The target is muconolactone delta-isomerase from the Bacteroidota/Chlorobiota group.

Target sequence: MNCIQAILTIDIDNLPANFQEIIKEEQAKIAQWKEEGILENFFLRQSKNGAVIIFKNVSQEQVETHMTTLPLYPLRKSIEYFPLIKQF

Starting antibody Fv, each chain numbered sequentially: VH: QVQLVQSGAEVKKPGASVKVSCKASGYTFLISSINWMRQAPGQGLEWMGWIFPKNGMTTYADKFQGRVTFTLDTSISTAYMELSRLRSDDTAVYYCARATPYSNRKWIIDIWGQGTLVTVSS VL: DVVMTQSPLSLPVTLGQPASISCRSSQSLLDSDGKNALHWYLQKPGQSPQLLIYEASNRFSGVPDRFSGSGSGTDFTLKISRVEAEDVGVYYCMQVRLQPYTFGQGTKLEIK

Predicted starting complex, target first:
């Protein structure tokens, strides 16, 4: 199965006062992607500065568009994309 | 071509407000932050904050917090900066500039509007 | 606030000669991703600023290769290998590591 890994890094040194509201909205967006069948896996990074999101059933161009809808997108430091072939 | 076109020069009295417009064209307005800077006559540049058009998220430099408001009209790809309770030391050229959305890189402020002179005089 | 200090503030240069501009920050601009959050701009007379160099060393699209940037952490340099008449203006470094984002005072480059 072809997947797209998106590695999101957040600028945690410049967080806005309403960051907790943004996290809540983020969780709702992730749940929406799971319901739509495009989310394979979602991980919080142990460094506490971002997430790893594995998408399925979508092209990298579509993943890039979906990432712009994340509530955290304005706070991104970087997003890296890696095509993957799921083995198991 | 990517462009930011700002509204014309304004003359204001102390205590008034000014609203500067910044119309974007040639790129995806919704996903690129608009930053606001100013430059007093003969002086350097000063960052005022940014707004992200897709969700309206704002950041204001502490110096301007409570006096500046960034707003949008996304239907015409336009950002606004309103500065209230004007003082003579607010006389400056005000710039809008976009931060390009590089997915693999930190945001870069690359395209600036032509600037708007705001003169505050008694 | 991160204080950005440029030197020199006035830089008269003979056409065809090299020029060098220094920018020092009061705090490290090296981010956890290994990139320096430092940009260089040129403001030509009567114009708005234009981006020259981003992340300390990368030339922006359309910028001539006579412009180069170097440095890391707190010390940064912009070099022009051979100054041309069109290079006249005020050069600014800008840090985007910590808000509020801040600029250096500017370096006015003039042809002598």

Every structure and effect reported here comes from a computed prediction of the interface, not from measurement.

## Light-chain D31I

The verdict on light-chain D31I is that it is strongly detrimental to predicted binding. In the starting design, which is the first reference, Asp31 of CDR-L1 lies against target Lys77 and forms a salt bridge with it. The mutant cannot be placed reliably on the target. Losing the charge pair probably costs more than isoleucine gains by removing a negative charge near target Asp13.

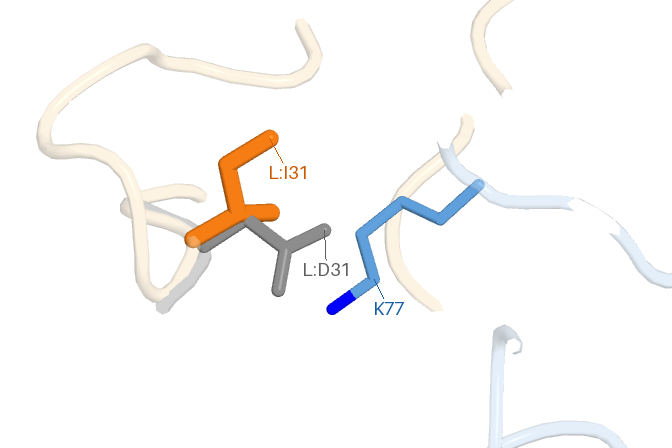
Light-chain D31I is overlaid on the reference pose beside target Lys77, with the old side chain gray, the new one orange and the target blue. Dashes in these pictures mark polar contacts in a single prediction; a bond that most other predictions lack is treated as absent in the text.

## Light-chain D31Y/R97Q

When light-chain D31Y/R97Q is modeled, the complex is greatly destabilized. The mutations remove the binder's half of the salt bridges from Asp31 to target Lys77 and from Arg97, in CDR-L3, to target Asp13. No dependable binding mode emerges. Neutral side chains plausibly suit this charged patch poorly, though the two effects cannot be separated.

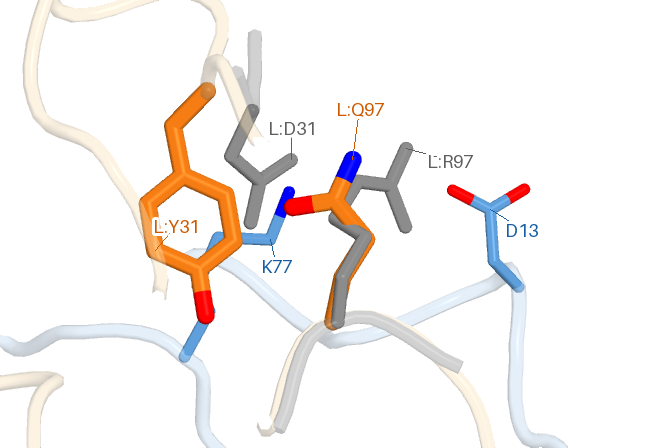
Light-chain D31Y/R97Q is overlaid on the reference pose with target Asp13 and Lys77.

## Heavy-chain R105T with light-chain R97K

With heavy-chain R105T and light-chain R97K in place, the binder is predicted to fall far short of the reference. Arg105 in CDR-H3 only grazes target Lys77 and Ser78, while light-chain Arg97 pairs with target Asp13 and hydrogen-bonds through its backbone to target Asn14. Lysine keeps the charge, yet the mutant's placement is uncertain. Its shorter reach or the loss of heavy-chain Arg105 could be responsible.

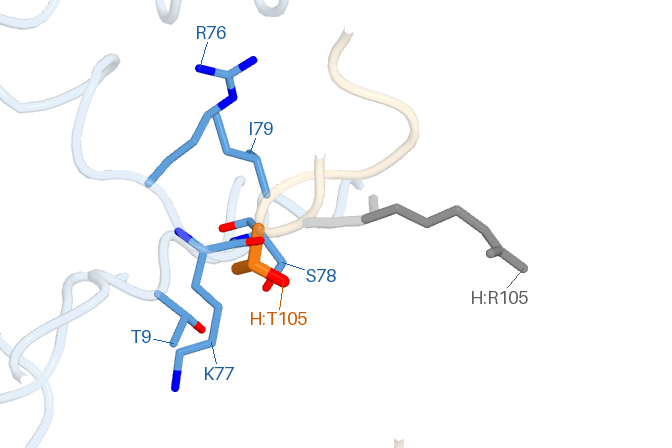
Heavy-chain R105T is overlaid on the reference pose near target Arg76, Lys77 and Ser78.

## Light-chain D31F/S32G

Introduced into the light chain, D31F/S32G severely compromises predicted affinity. Both original residues hold target Lys77, Asp31 by a salt bridge and Ser32 by a hydrogen bond. Neither replacement has a polar side chain, and the model settles on no clear complex. The likely reading is that this lysine needs polar partners, particularly an acidic one.

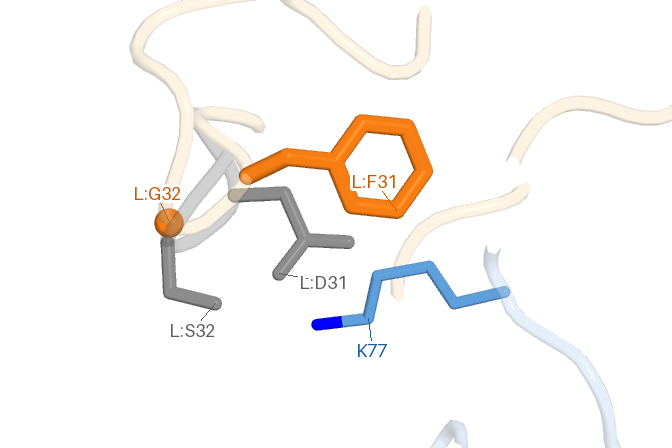
Light-chain D31F/S32G is overlaid on the reference pose next to target Lys77.

## Heavy-chain K54R

Heavy-chain K54R is judged highly detrimental in the prediction. Lys54 of CDR-H2 rests against the target's helical Thr68 and Thr69, whereas the arginine mutant has no trustworthy pose. Charge is conserved, so the broader guanidinium group may fit poorly, but the contacts do not explain so large a loss.

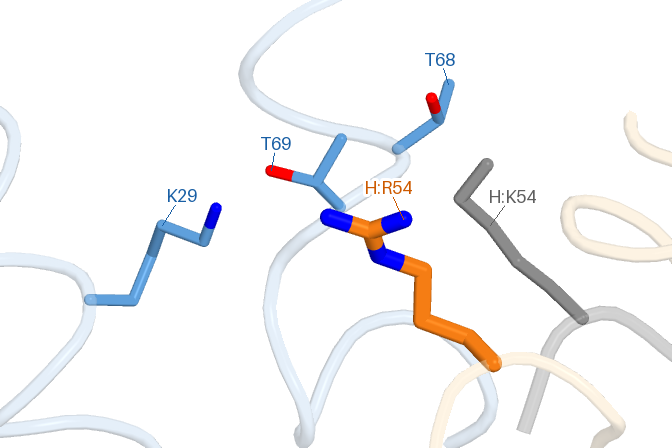
Heavy-chain K54R is shown with target Lys29, Thr68 and Thr69.

## Heavy-chain N104T

Modeling heavy-chain N104T yields a much less stable complex. Asn104 in CDR-H3 lies against Ile79 on a target strand, and their backbones share a hydrogen bond. With threonine, the docking becomes unreliable. Its branch close to the main chain may crowd this close approach of the backbones.

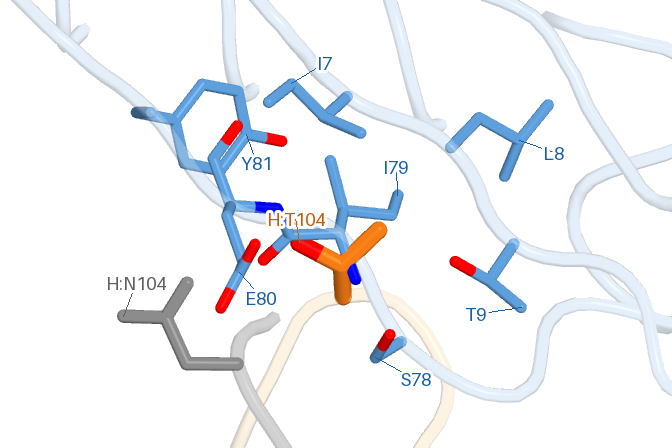
Heavy-chain N104T is overlaid on the reference pose among target residues including Ser78, Ile79 and Tyr81.

## Heavy-chain K54N/K106N

Carrying heavy-chain K54N/K106N, the binder is expected to underperform the reference by a wide margin. Lys54 contacts target Thr68 and Thr69, and Lys106 in CDR-H3 pairs its backbone with that of target Lys77. The mutant's contacts are too uncertain to read. Both side chains lose length and charge, and either change could matter.

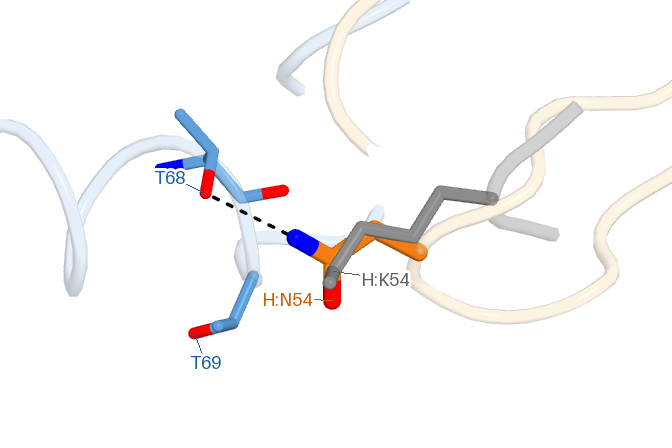
Heavy-chain K54N is shown beside target Thr68 and Thr69.

## Heavy-chain S103G

Placed in the heavy chain, S103G improves predicted affinity, and this mutant becomes the reference. Ser103 in CDR-H3 has no consistent target contact, and glycine merely brushes target Arg76. The gains lie elsewhere in the heavy chain: Asn55 hydrogen-bonds to the backbone of target Pro71, the Arg105 backbone bonds to target Arg76, and Lys106 settles against target Lys77. Glycine's small size and backbone freedom probably let the loop seat more closely.

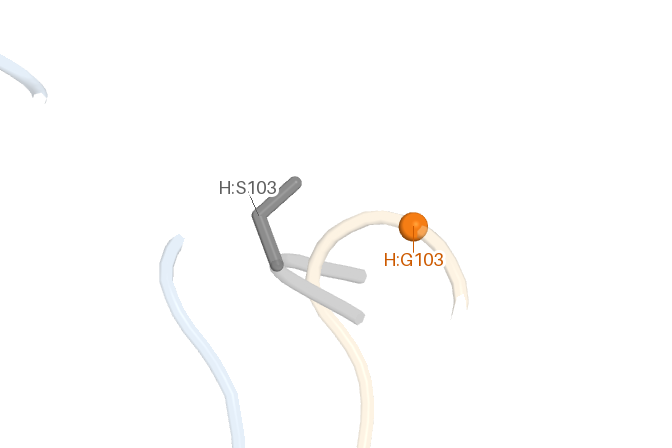
Heavy-chain S103G is shown with the previous binder overlaid on the new pose and no target residue near enough to draw.

## Heavy-chain Y102D with light-chain A37Y

The computed verdict on heavy-chain Y102D with light-chain A37Y is beneficial, and both are carried forward. Neither original residue engages the target steadily. Now Asp102 in CDR-H3 lightly touches target Arg76, and Tyr37 in CDR-L1 just reaches target Lys77. Light-chain Leu98 gains contact with target Asp13, while heavy-chain Arg105 and Lys106 lose their backbone hydrogen bonds and heavy-chain Trp107 leaves target Tyr73.

An acidic residue may suit this basic stretch of the target. However, the mixed contact changes do not clearly explain the gain, and neither mutation can be credited alone.

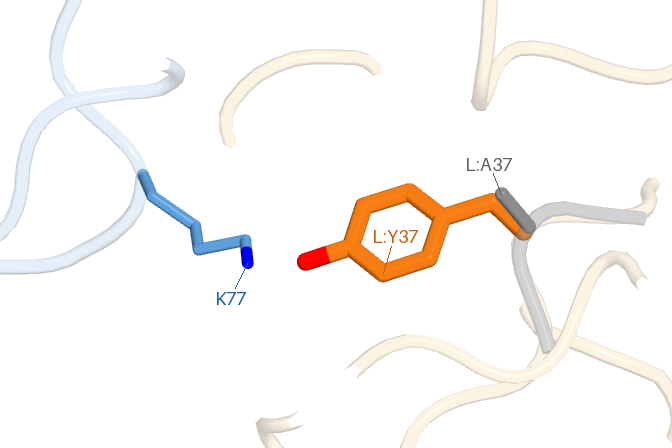
Light-chain A37Y is shown with target Lys77.

## Heavy-chain W50V with light-chain Y37Q

When heavy-chain W50V and light-chain Y37Q are modeled together, the complex is sharply destabilized. Trp50 in CDR-H2 covers target Pro74 and Leu75, while light-chain Tyr37 only skims target Lys77. No convincing arrangement is found for the mutant. Valine is probably too small to cover the nonpolar patch, though the glutamine may contribute to the loss.

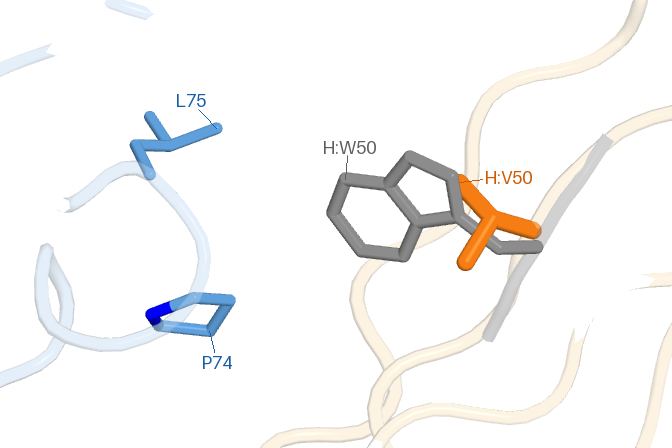
Heavy-chain W50V is overlaid on the reference pose with target Pro74 and Leu75.

## Heavy-chain F52N

With heavy-chain F52N, predicted binding trails the reference badly. Phe52 in CDR-H2 sits against target Tyr73 and Pro74, and the mutant lacks a well-defined pose. Aromatic rings pack well against both tyrosine and proline, and a small polar amide presumably cannot supply that surface.

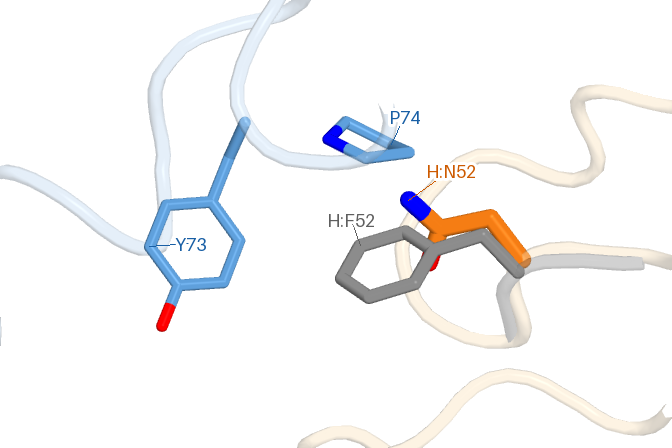
Heavy-chain F52N is overlaid on the reference pose with target Tyr73 and Pro74.

## Heavy-chain K54N

Introduced alone, heavy-chain K54N lowers predicted affinity and is not kept. Asparagine hydrogen-bonds to the backbone of target Thr68 but gives up lysine's packing against target Thr68 and Thr69. Taken with the arginine mutant, this suggests that a long, slender side chain fits the helix best, and that the new hydrogen bond does not repay the lost packing.

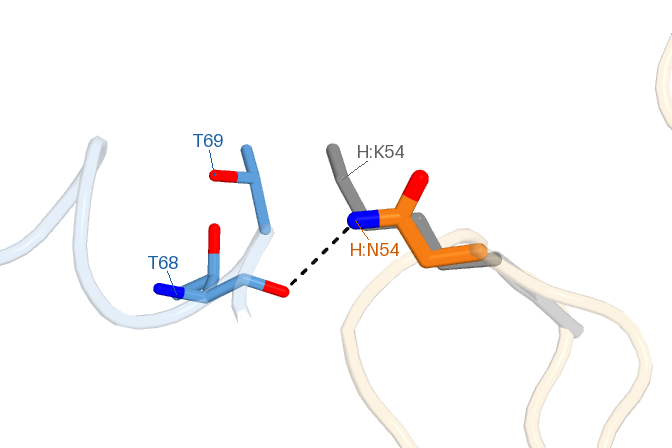
Heavy-chain K54N is drawn with target Thr68 and Thr69.

## Heavy-chain N104L

Heavy-chain N104L is rated beneficial by the model and joins the reference. Asn104 at this stage hydrogen-bonds to the backbone of target Ile79. Leucine pairs backbone to backbone with that residue and lays its side chain against target Tyr81. Along the same loop, the Asp102 and Arg105 backbones bond to target Arg76, and Lys106 regains its backbone pairing with target Lys77, although light-chain Leu98 parts from target Asp13.

Leucine branches farther from the main chain than threonine does, so it may add nonpolar packing while leaving the backbones room to meet.

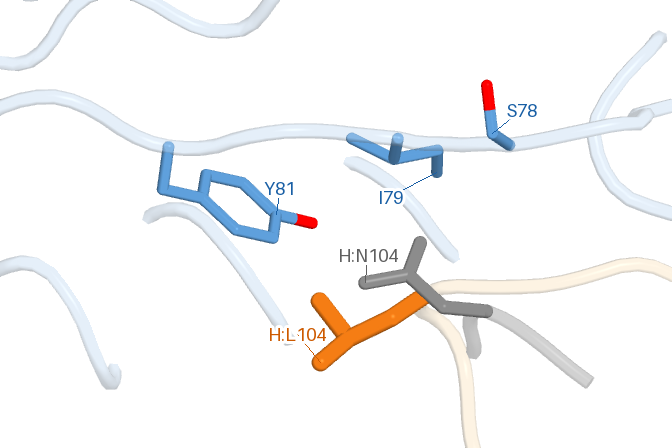
Heavy-chain N104L is shown with target Ser78, Ile79 and Tyr81.

## Heavy-chain D102W with light-chain R97L

The modeled complex is far less stable with heavy-chain D102W and light-chain R97L. In the reference both positions bond through their backbones, Asp102 to target Arg76 and Arg97 to target Asn14. Such bonds could survive substitution, yet the mutant has no credible placement. Replacing charged residues with hydrophobic ones may disturb the loops or their charge match with the target, but the contacts do not single out a cause.

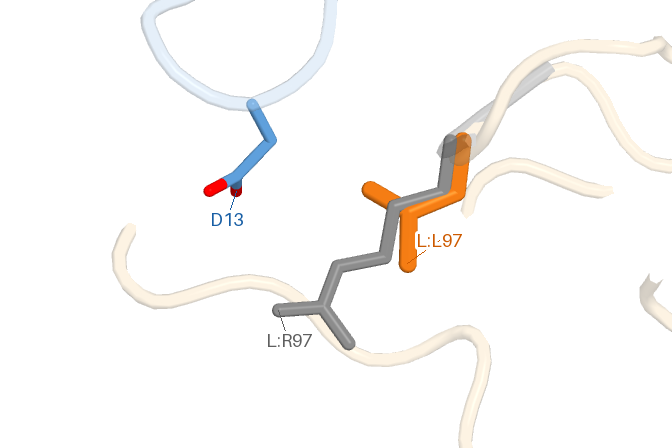
Light-chain R97L is shown beside target Asp13.

## Heavy-chain L104N/K106L

With heavy-chain L104N/K106L in place, the binder is predicted to bind much more weakly than the reference. Lys106 by now forms a salt bridge with target Asp11, besides packing and backbone pairing with target Lys77. Leucine trades these for contact with target Arg76. Asn104 touches target Ser78 and bonds to the target Ile79 backbone, but no longer meets target Tyr81.

Heavy-chain Asp102, Arg105 and Trp107 also lose hydrogen bonds, although Trp107 gains contact with target Lys77. The loop appears to shift as a whole. Because the mutant also undoes a favorable mutation, the share due to K106L is unknown.

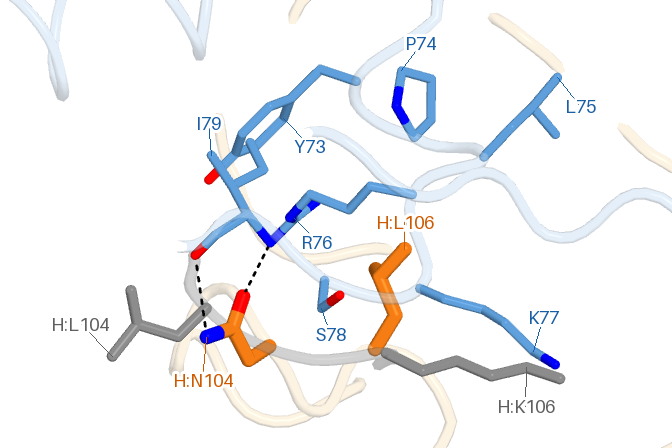
Heavy-chain L104N/K106L is shown along target residues Tyr73 through Ile79.

## Heavy-chain G103Y

Built into the heavy chain, G103Y greatly reduces computed affinity. The Gly103 backbone now hydrogen-bonds to target Arg76, and the tyrosine mutant cannot be docked with confidence. Since glycine also outperforms serine, this position probably needs either minimal bulk or a backbone conformation that side chains disfavor.

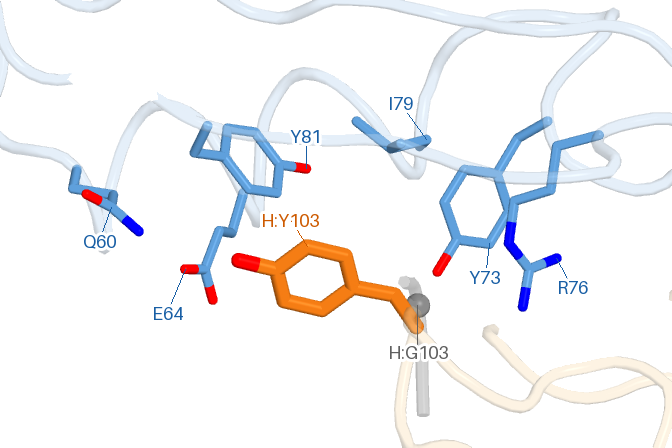
Heavy-chain G103Y is overlaid on the reference pose among target residues including Tyr73, Arg76, Ile79 and Tyr81.

## Light-chain Y37W

The predicted verdict on light-chain Y37W is strongly detrimental. Tryptophan presses against target Lys77, which tyrosine only grazes. Light-chain Asp33 gains a salt bridge to that lysine, and light-chain Leu98 meets target Asp13. However, heavy-chain Asp102 loses its bond to target Arg76, and heavy-chain Leu104 loses its backbone pairing with target Ile79 and its packing with target Tyr81. The larger ring seems to improve local contact at the cost of displacing CDR-H3.

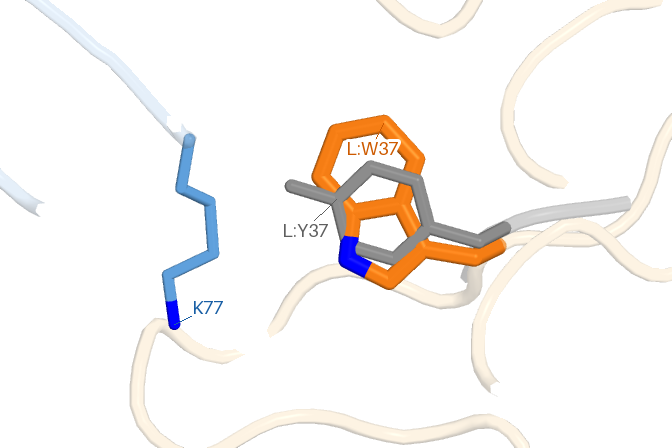
Light-chain Y37W is shown with target Lys77.

## The resulting design and the target's preferences

The best design carries heavy-chain Y102D/S103G/N104L and light-chain A37Y, and its predicted binding is far better than that of the starting design.

Final sequence: VH: QVQLVQSGAEVKKPGASVKVSCKASGYTFLISSINWMRQAPGQGLEWMGWIFPKNGMTTYADKFQGRVTFTLDTSISTAYMELSRLRSDDTAVYYCARATPDGLRKWIIDIWGQGTLVTVSS VL: DVVMTQSPLSLPVTLGQPASISCRSSQSLLDSDGKNYLHWYLQKPGQSPQLLIYEASNRFSGVPDRFSGSGSGTDFTLKISRVEAEDVGVYYCMQVRLQPYTFGQGTKLEIK

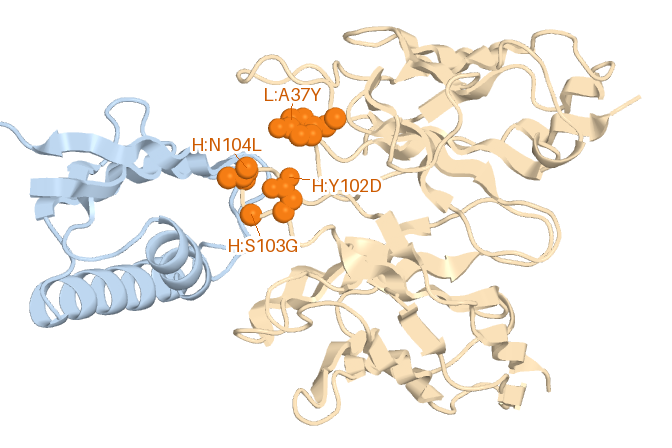
The whole final complex shows the target in pale blue and the binder in pale orange, with side chains that differ from the start as orange spheres.

The predictions favor a CDR-H3 whose backbone hydrogen-bonds to target Arg76, Lys77 and Ile79. In the heavy chain, that means glycine at 103, leucine at 104 to reach target Tyr81, and probably lysine at 106 to pair with target Asp11. They also favor aromatic cover around target Pro74 from heavy-chain Trp50, Phe52 and Trp107, of which only Phe52 is tested alone. Heavy-chain Met57 adds to that nonpolar patch, and heavy-chain Lys54 suits target Thr68 and Thr69 better than arginine or asparagine does.

In the light chain, the predictions favor Asp31 opposite target Lys77, and tyrosine over tryptophan at 37. Light-chain Arg97 near target Asp13 and Asn14, and heavy-chain Asp102 near target Arg76, look worth keeping, though the evidence for both comes only from paired mutations.

The predictions disfavor hydrophobic replacements for light-chain Asp31, smaller residues in place of the CDR-H2 aromatics, bulk at heavy-chain 103 and threonine at heavy-chain 104. Any added contact needs weighing against the whole interface, since a local gain can come with a larger loss along CDR-H3.